A phenylalanine, the only one in the target, sat near the start of the chain, on a helical surface that mixed hydrophobic and charged side chains. The target was a coiled coil domain-containing protein from Gammaproteobacteria, and the binder was a nanobody.

Target sequence: MSFTDAVKEKLNAQIELWEKQLDEQKAKLKSELADAKNQEAESSVREEAKKSIENNIELLQHKIEEAKDRLTDAVDS

Starting nanobody: ELQLVESGGGLVQAGGSLTVSCAASGDISNIRGMGWSRQAPGKERELVAEILETDLDFYADTVKGRFTISRDNAKNTLYLQMNSLKPEDTAMYYCAARVYGKDGSGSYHWGQGTQVTVSG

Computed backbone of the complex, before any changes:
Amino acid sequence: MSFTDAVKEKLNAQIELWEKQLDEQKAKLKSELADAKNQEAESSVREEAKKSIENNIELLQHKIEEAKDRLTDAVDS
Amino acid sequence: ELQLVESGGGLVQAGGSLTVSCAASGDISNIRGMGWSRQAPGKERELVAEILETDLDFYADTVKGRFTISRDNAKNTLYLQMNSLKPEDTAMYYCAARVYGKDGSGSYHWGQGTQVTVSG
């Protein structure tokens, strides 16, 4: 297997994994927003939980974008 | 301007280990990934390892399991730990940096290289 083929194989697998994790974080955010609508207990705690989920989403999006960019370079070479 | 300076090459016996280093300086903010290539006498340069900004790493089949790429972002230094060295690993080892491709797609910056010689 060439170096380029090894890169493509690993990137495709990693992107699939990160996209699944991103979907899980988005589901957590949706659930967190629904819970906040039904209850007002500890608004500062809920805001920190929401912010943590949003940070995870942003991090995963960045990782996926960078991996897709590298994959494009591998295809073009 | 981006500068890459390799060090740590030398002579080592077969089965031995060696770490080579690459210090990056200058215009480093646009580096998207770094790697190592090597060129043996009479052969074409070949990529042996790469590490992305997200720490995802890749290895050529000929070095997989024996070489480990890593970096220290605080020092802007890339490393290649080479174990179980073979005479076939004898080559000039070049540090490479891949920069954002929109201004020069597929553009690599190379260092001057550090010689690794495996005897024996």

All structures and changes in binding were computed, and none was measured. Each variant was made from the incumbent, the best design so far, and compared with it. Numbering ran sequentially along each chain, not by an antibody scheme. Residues belong to the binder unless assigned to the target.

## Variant 1: T54H and L56S

T54H and L56S changed CDR2, the second binding loop, in a starting design with no reliable pose and hence no assignable contacts. Predicted binding was weaker. The variant could not be placed either, leaving the loss unexplained.

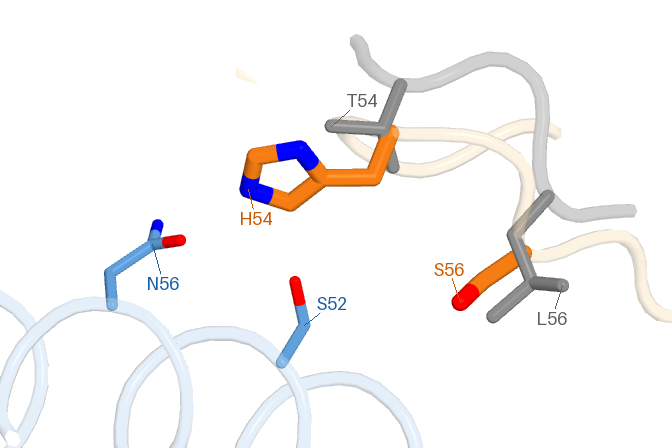
T54H and L56S overlaid near target S52 and N56, with old side chains gray, new ones orange and target residues blue. Throughout, dashed lines are the polar contacts of just the one model drawn; only those that persist from model to model count as bonds in the text.

## Variant 2: D57S and Y59L

D57S and Y59L removed a charge and an aromatic ring from CDR2, neither with known partners. The pair was predicted to be harmful. The pose remained uncertain and offered no reason.

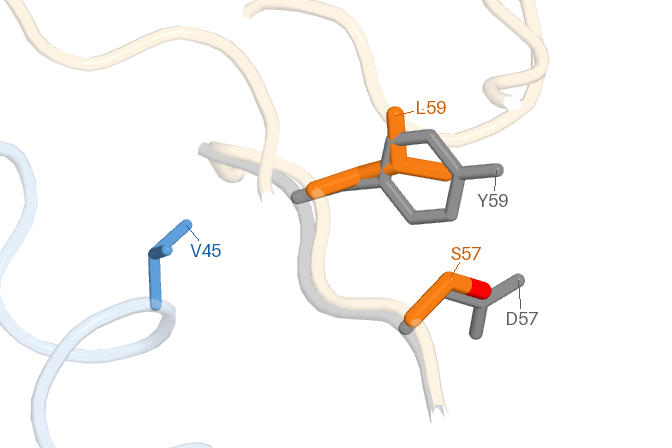
D57S and Y59L overlaid near target V45.

## Variant 3: R98N

R98N replaced a CDR3 arginine, its contacts also unknown, with a shorter, neutral amide. The result was a predicted loss, with no dependable structure to explain it.

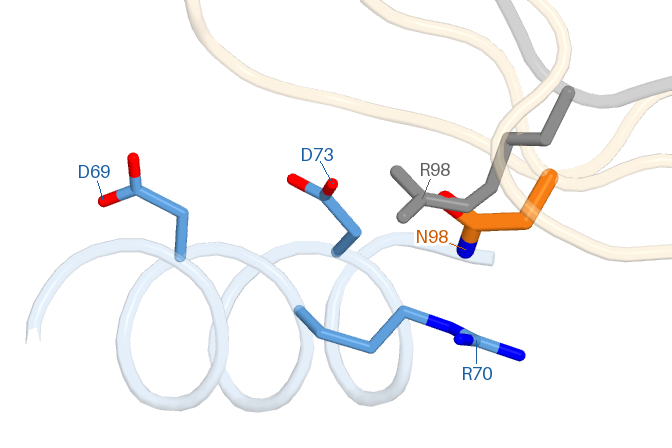
R98N with target D69, R70 and D73.

## Variant 4: K102S, S105R and G106S

K102S, S105R and G106S moved a positive charge along the still unplaced CDR3 and replaced a glycine. The predicted gain was large, and this variant became the incumbent.

A credible pose emerged, in which S106 hydrogen-bonded to target D73, while S102 and R105 made no lasting target contact. The hydrogen bond and a less flexible loop may have helped, but no single mutation could be credited.

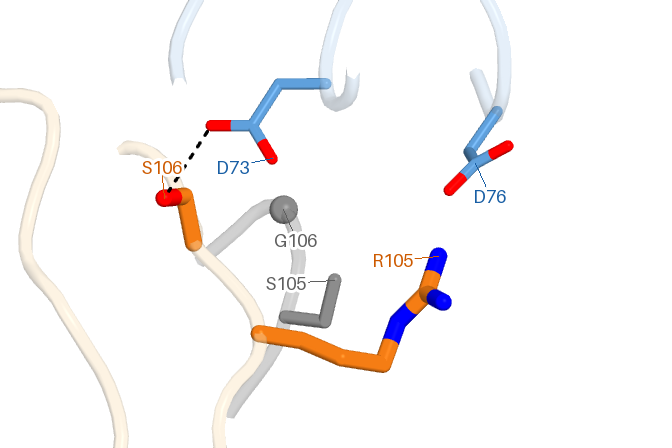
G106S and S105R with target D73 and D76.

## Variant 5: D57P and Y59T

D57P and Y59T altered CDR2, where D57 held target K10 by a salt bridge and a backbone hydrogen bond, and Y59 grazed target F3. Predicted binding was far weaker, and the pose became uncertain. Proline lacks both a charge and a backbone NH, so it may have undone the pairing, although Y59T could have contributed.

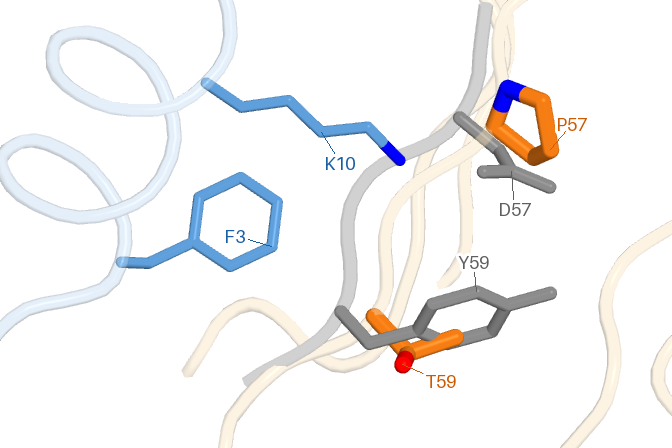
D57P and Y59T overlaid near target F3 and K10.

## Variant 6: E53S, F58L and R98F

This variant combined E53S, F58L and R98F. E53 had hydrogen-bonded to target H62, F58 had nestled among target F3, V7, K10 and L11, and R98 had formed salt bridges with target E66 and D73.

The combination was predicted to be severely damaging. No reliable pose remained, perhaps because polar and hydrophobic contacts were disturbed at once.

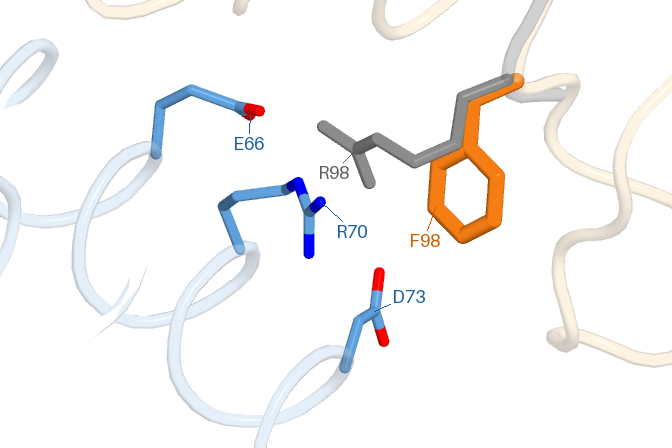
R98F overlaid near target E66, R70 and D73.

## Variant 7: Y100K

Y100K put lysine in place of a CDR3 tyrosine that had no consistent target contact. It was predicted to be advantageous and was carried forward.

K100 formed salt bridges with target D69 and D73, acids one helical turn apart, which probably explained the gain. Elsewhere, target E66 lost its salt bridges with binder R32 and R98 but gained hydrogen bonds with binder E53 and T54.

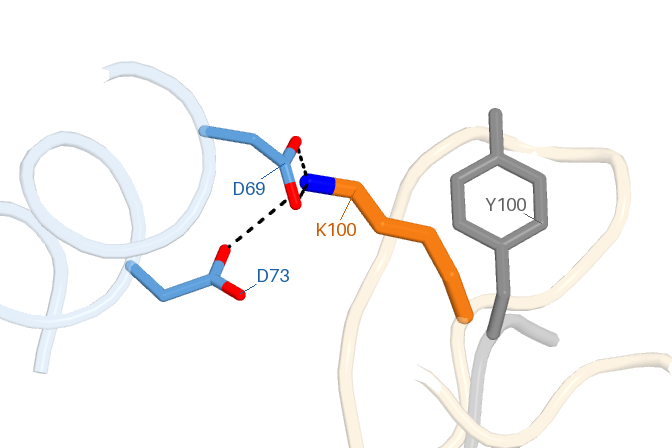
Y100K with target D69 and D73.

## Variant 8: T54R and L56D

T54R and L56D added two charges to CDR2. T54 had rested against target K63 and E66, hydrogen-bonding to the latter, and L56 against target Q14. A large predicted loss followed, without a trustworthy pose. Charged groups may have been ill suited to these packed positions.

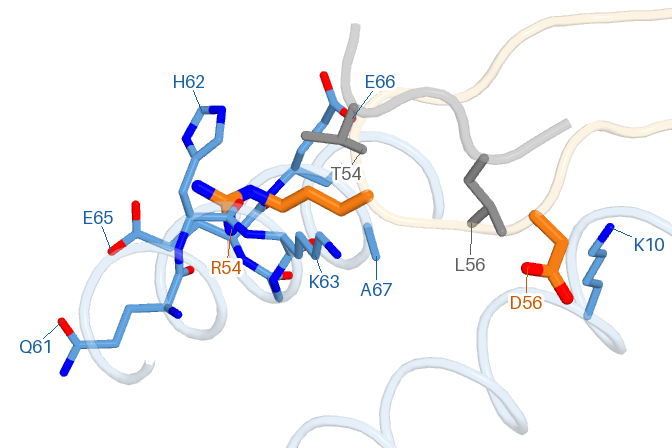
T54R and L56D overlaid near target K10, H62, K63 and E66.

## Variant 9: L56H

L56H alone replaced the leucine lying against target Q14. The variant was expected to be a much weaker binder and could not be placed reliably. A preference for a nonpolar side chain seemed likely, consistent with the earlier variants carrying serine or aspartate here.

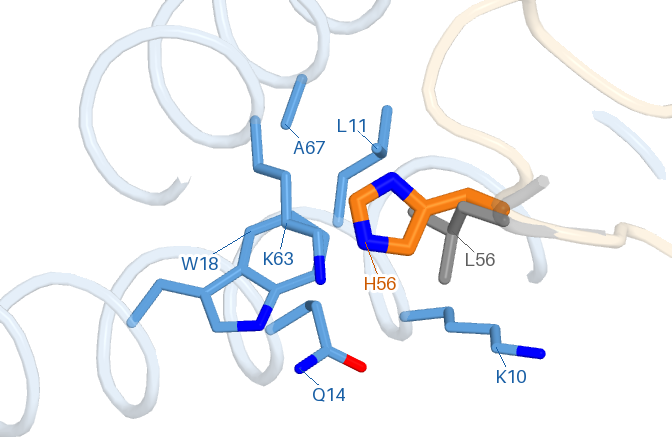
L56H overlaid near target K10, L11, Q14 and W18.

## Variant 10: T54Y

T54Y introduced an aromatic ring where threonine touched target K63 and E66. Predicted binding was weaker.

Y54 lay against target L59, H62 and K63 and hydrogen-bonded to that histidine, but binder positions 52, 53 and 54 all lost contacts with target E66. The ring apparently shifted the loop, at a cost its new contacts did not repay.

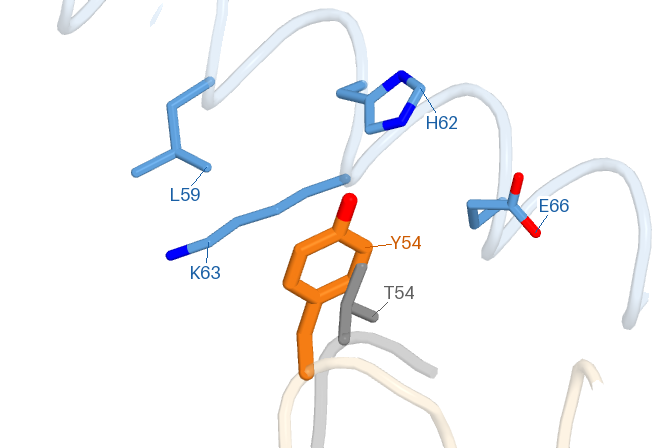
T54Y with target L59, H62, K63 and E66.

## Variant 11: E50T and S106R

E50T removed a glutamate that touched target F3 and formed a salt bridge with target R70, while S106R replaced the serine bonded to target D73. Together they were predicted to be very harmful. The pose was unresolved; a missing salt bridge or crowding by arginine could have been responsible.

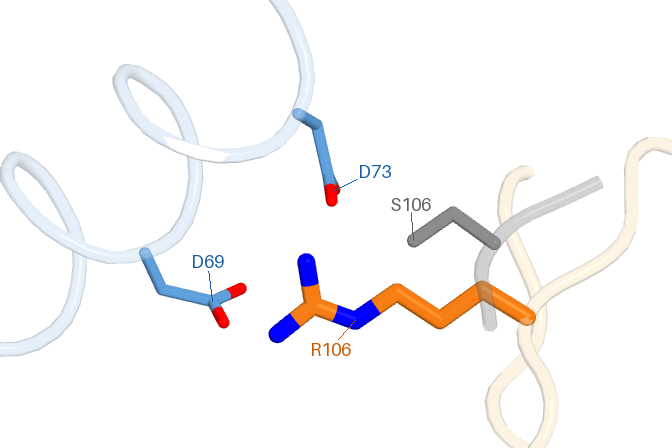
S106R overlaid near target D69 and D73.

## Variant 12: F58Y

F58Y added a hydroxyl to the ring seated among target F3, V7, K10 and L11. Predicted binding fell sharply, and no convincing pose remained. This largely nonpolar patch probably could not accommodate the hydroxyl or compensate it for leaving water.

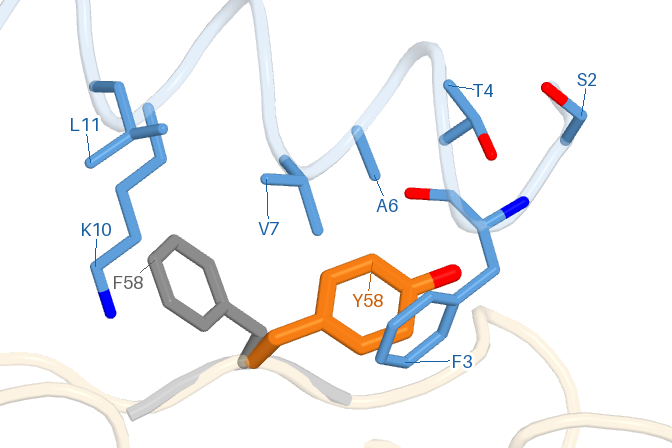
F58Y overlaid near target F3, V7, K10 and L11.

## Variant 13: F58T

F58T exchanged the same ring for a small, branched, polar side chain. This was predicted to be highly damaging and left the pose in doubt. Threonine was presumably too short to cover the patch.

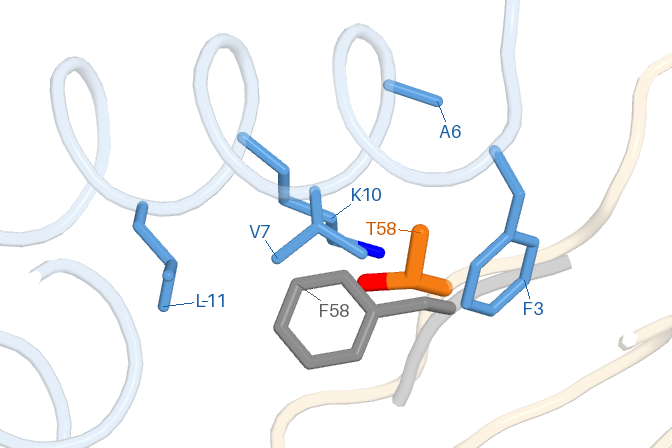
F58T with target F3, V7, K10 and L11.

## Variant 14: R98G

R98G removed a side chain that paired with target D69 and D73 and lay against target R70 despite their like charges. The predicted loss was large, with no secure pose. This single mutation suggested that the arginine's contacts mattered, although glycine may also have loosened CDR3.

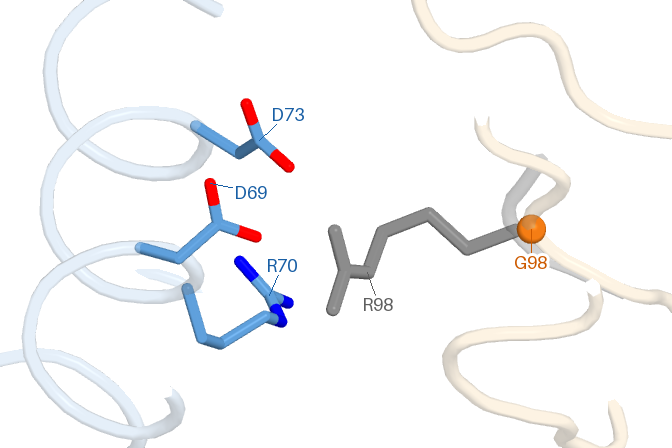
R98G overlaid near target D69, R70 and D73.

## Variant 15: L52W, F58I and S106N

L52W enlarged a residue resting on target E66 and R70, F58I replaced the ring on the hydrophobic patch, and S106N lengthened a partner of target D73. Predicted binding was much weaker. Without a reliable pose, possible crowding could not be separated from loss of the ring.

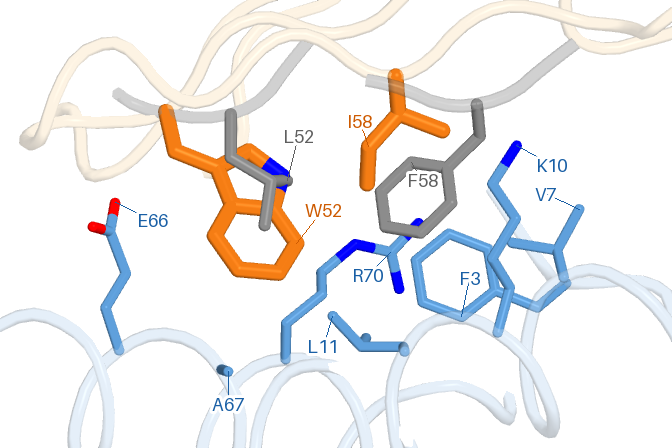
L52W and F58I with target F3, V7, K10, L11, E66 and R70.

## Variant 16: T54M

T54M replaced the threonine hydrogen-bonded to target E66 with a longer, nonpolar residue. It was predicted to be very harmful, and the pose became unreliable. Every replacement tried here was larger than threonine, suggesting limited room; tyrosine's alternative contacts may have softened its loss.

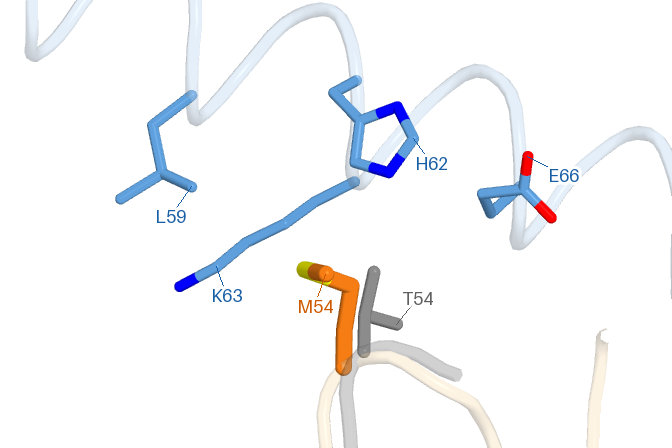
T54M with target L59, H62, K63 and E66.

## Variant 17: G33S and E53K

G33S changed a CDR1 glycine without persistent target contacts. E53K reversed the charge of a residue that hydrogen-bonded to target H62 and E66 but sat near the latter's negative charge. The pair was predicted to be helpful and gave the new incumbent.

S33 made no stable target contact, and K53 only brushed target E66. That glutamate regained its salt bridge with binder R32, while losing its hydrogen bonds to T54 and its contact with L52. E50 gained packing against target R70, and L56 against target K10. Relief of charge repulsion was a plausible cause, though G33S may have contributed.

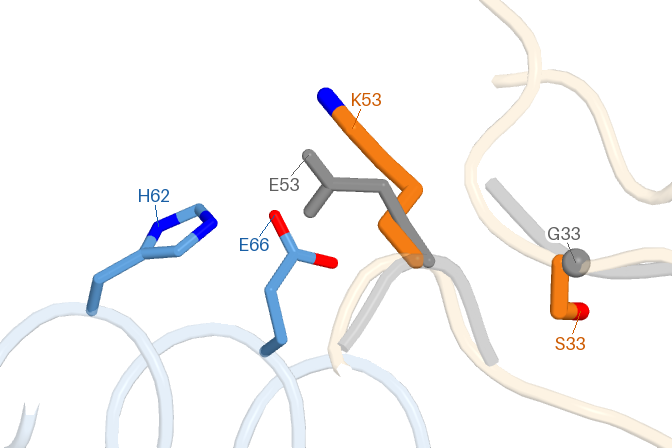
E53K and G33S with target H62 and E66.

## Variant 18: F58L, K100R and S106Y

F58L, K100R and S106Y changed the ring on the hydrophobic patch, the lysine bridging target D69 and D73, and the serine bonded to target D73. The variant was expected to be a far weaker binder.

L58 reached only target V7 and K10, R100 paired only with target D69, and D57 lost its salt bridge to target K10. Y106 hydrogen-bonded to target D69 and leaned on target D73, apparently too little to offset the losses.

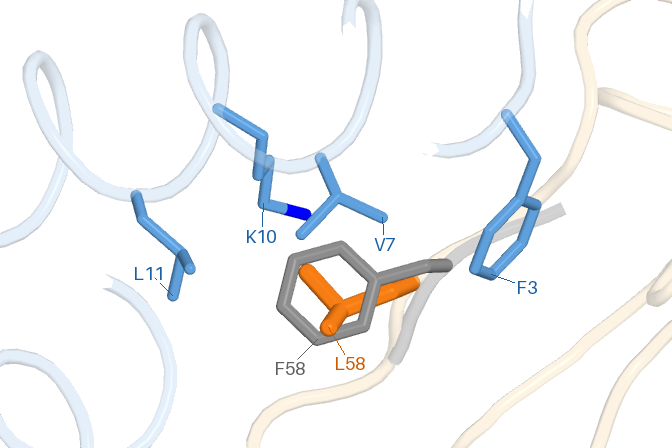
F58L with target F3, V7, K10 and L11.

## Variant 19: R32H, L56S and F58V

R32H, L56S and F58V shortened three side chains. R32 had paired with target E66 and D69, L56 had touched target K10 and Q14, and F58 had covered the hydrophobic patch. A large predicted loss resulted, with no dependable pose, plausibly because charge pairing and packing both suffered.

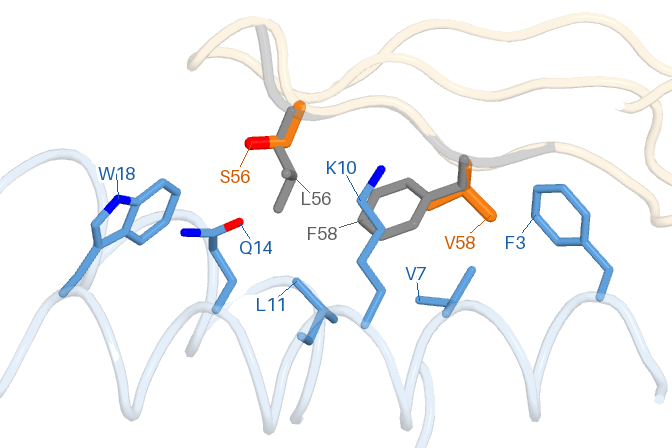
F58V and L56S overlaid near target F3, V7, K10, L11, Q14 and W18.

## What the predictions favored

The best design was variant 17, which carried G33S, E53K, Y100K, K102S, S105R and G106S. Its predicted binding was far stronger than that of the start, and its interface was modelled with moderate confidence.

Final nanobody: ELQLVESGGGLVQAGGSLTVSCAASGDISNIRSMGWSRQAPGKERELVAEILKTDLDFYADTVKGRFTISRDNAKNTLYLQMNSLKPEDTAMYYCAARVKGSDGRSSYHWGQGTQVTVSG

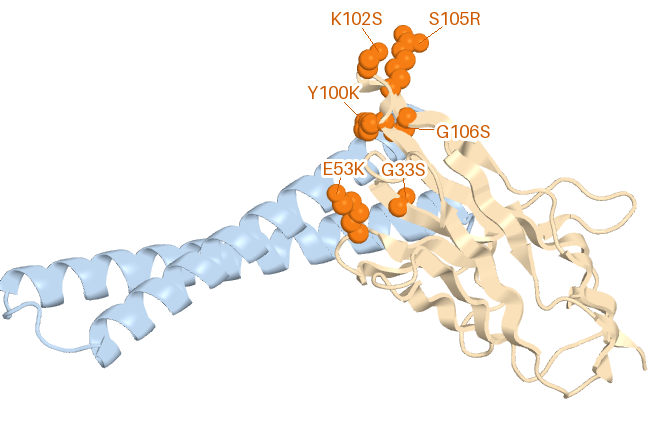
The final complex, with the target pale blue, the binder pale orange and side chains differing from the start as orange spheres.

On the hydrophobic side of the site, the predictions favored phenylalanine at binder position 58, covering target F3, V7, K10 and L11. Around it lay nonpolar L56 against target K10 and Q14, and framework L47 against target F3.

Elsewhere they favored complementary charges. Basic R32, R98 and K100 faced the acidic stripe of target E66, D69 and D73, with small S106 adding a hydrogen bond. Acidic E50 and D57 met target R70 and K10, respectively. Among these positions, only 98 and 100 were tested alone.

The predictions argued against smaller or hydroxyl-bearing residues at 58, polar ones at 56, residues larger than threonine at 54, and removal of the arginine at 98. More tentatively, because the mutations came in groups, they also disfavored bulk at 106 and an acid at 53, beside target E66.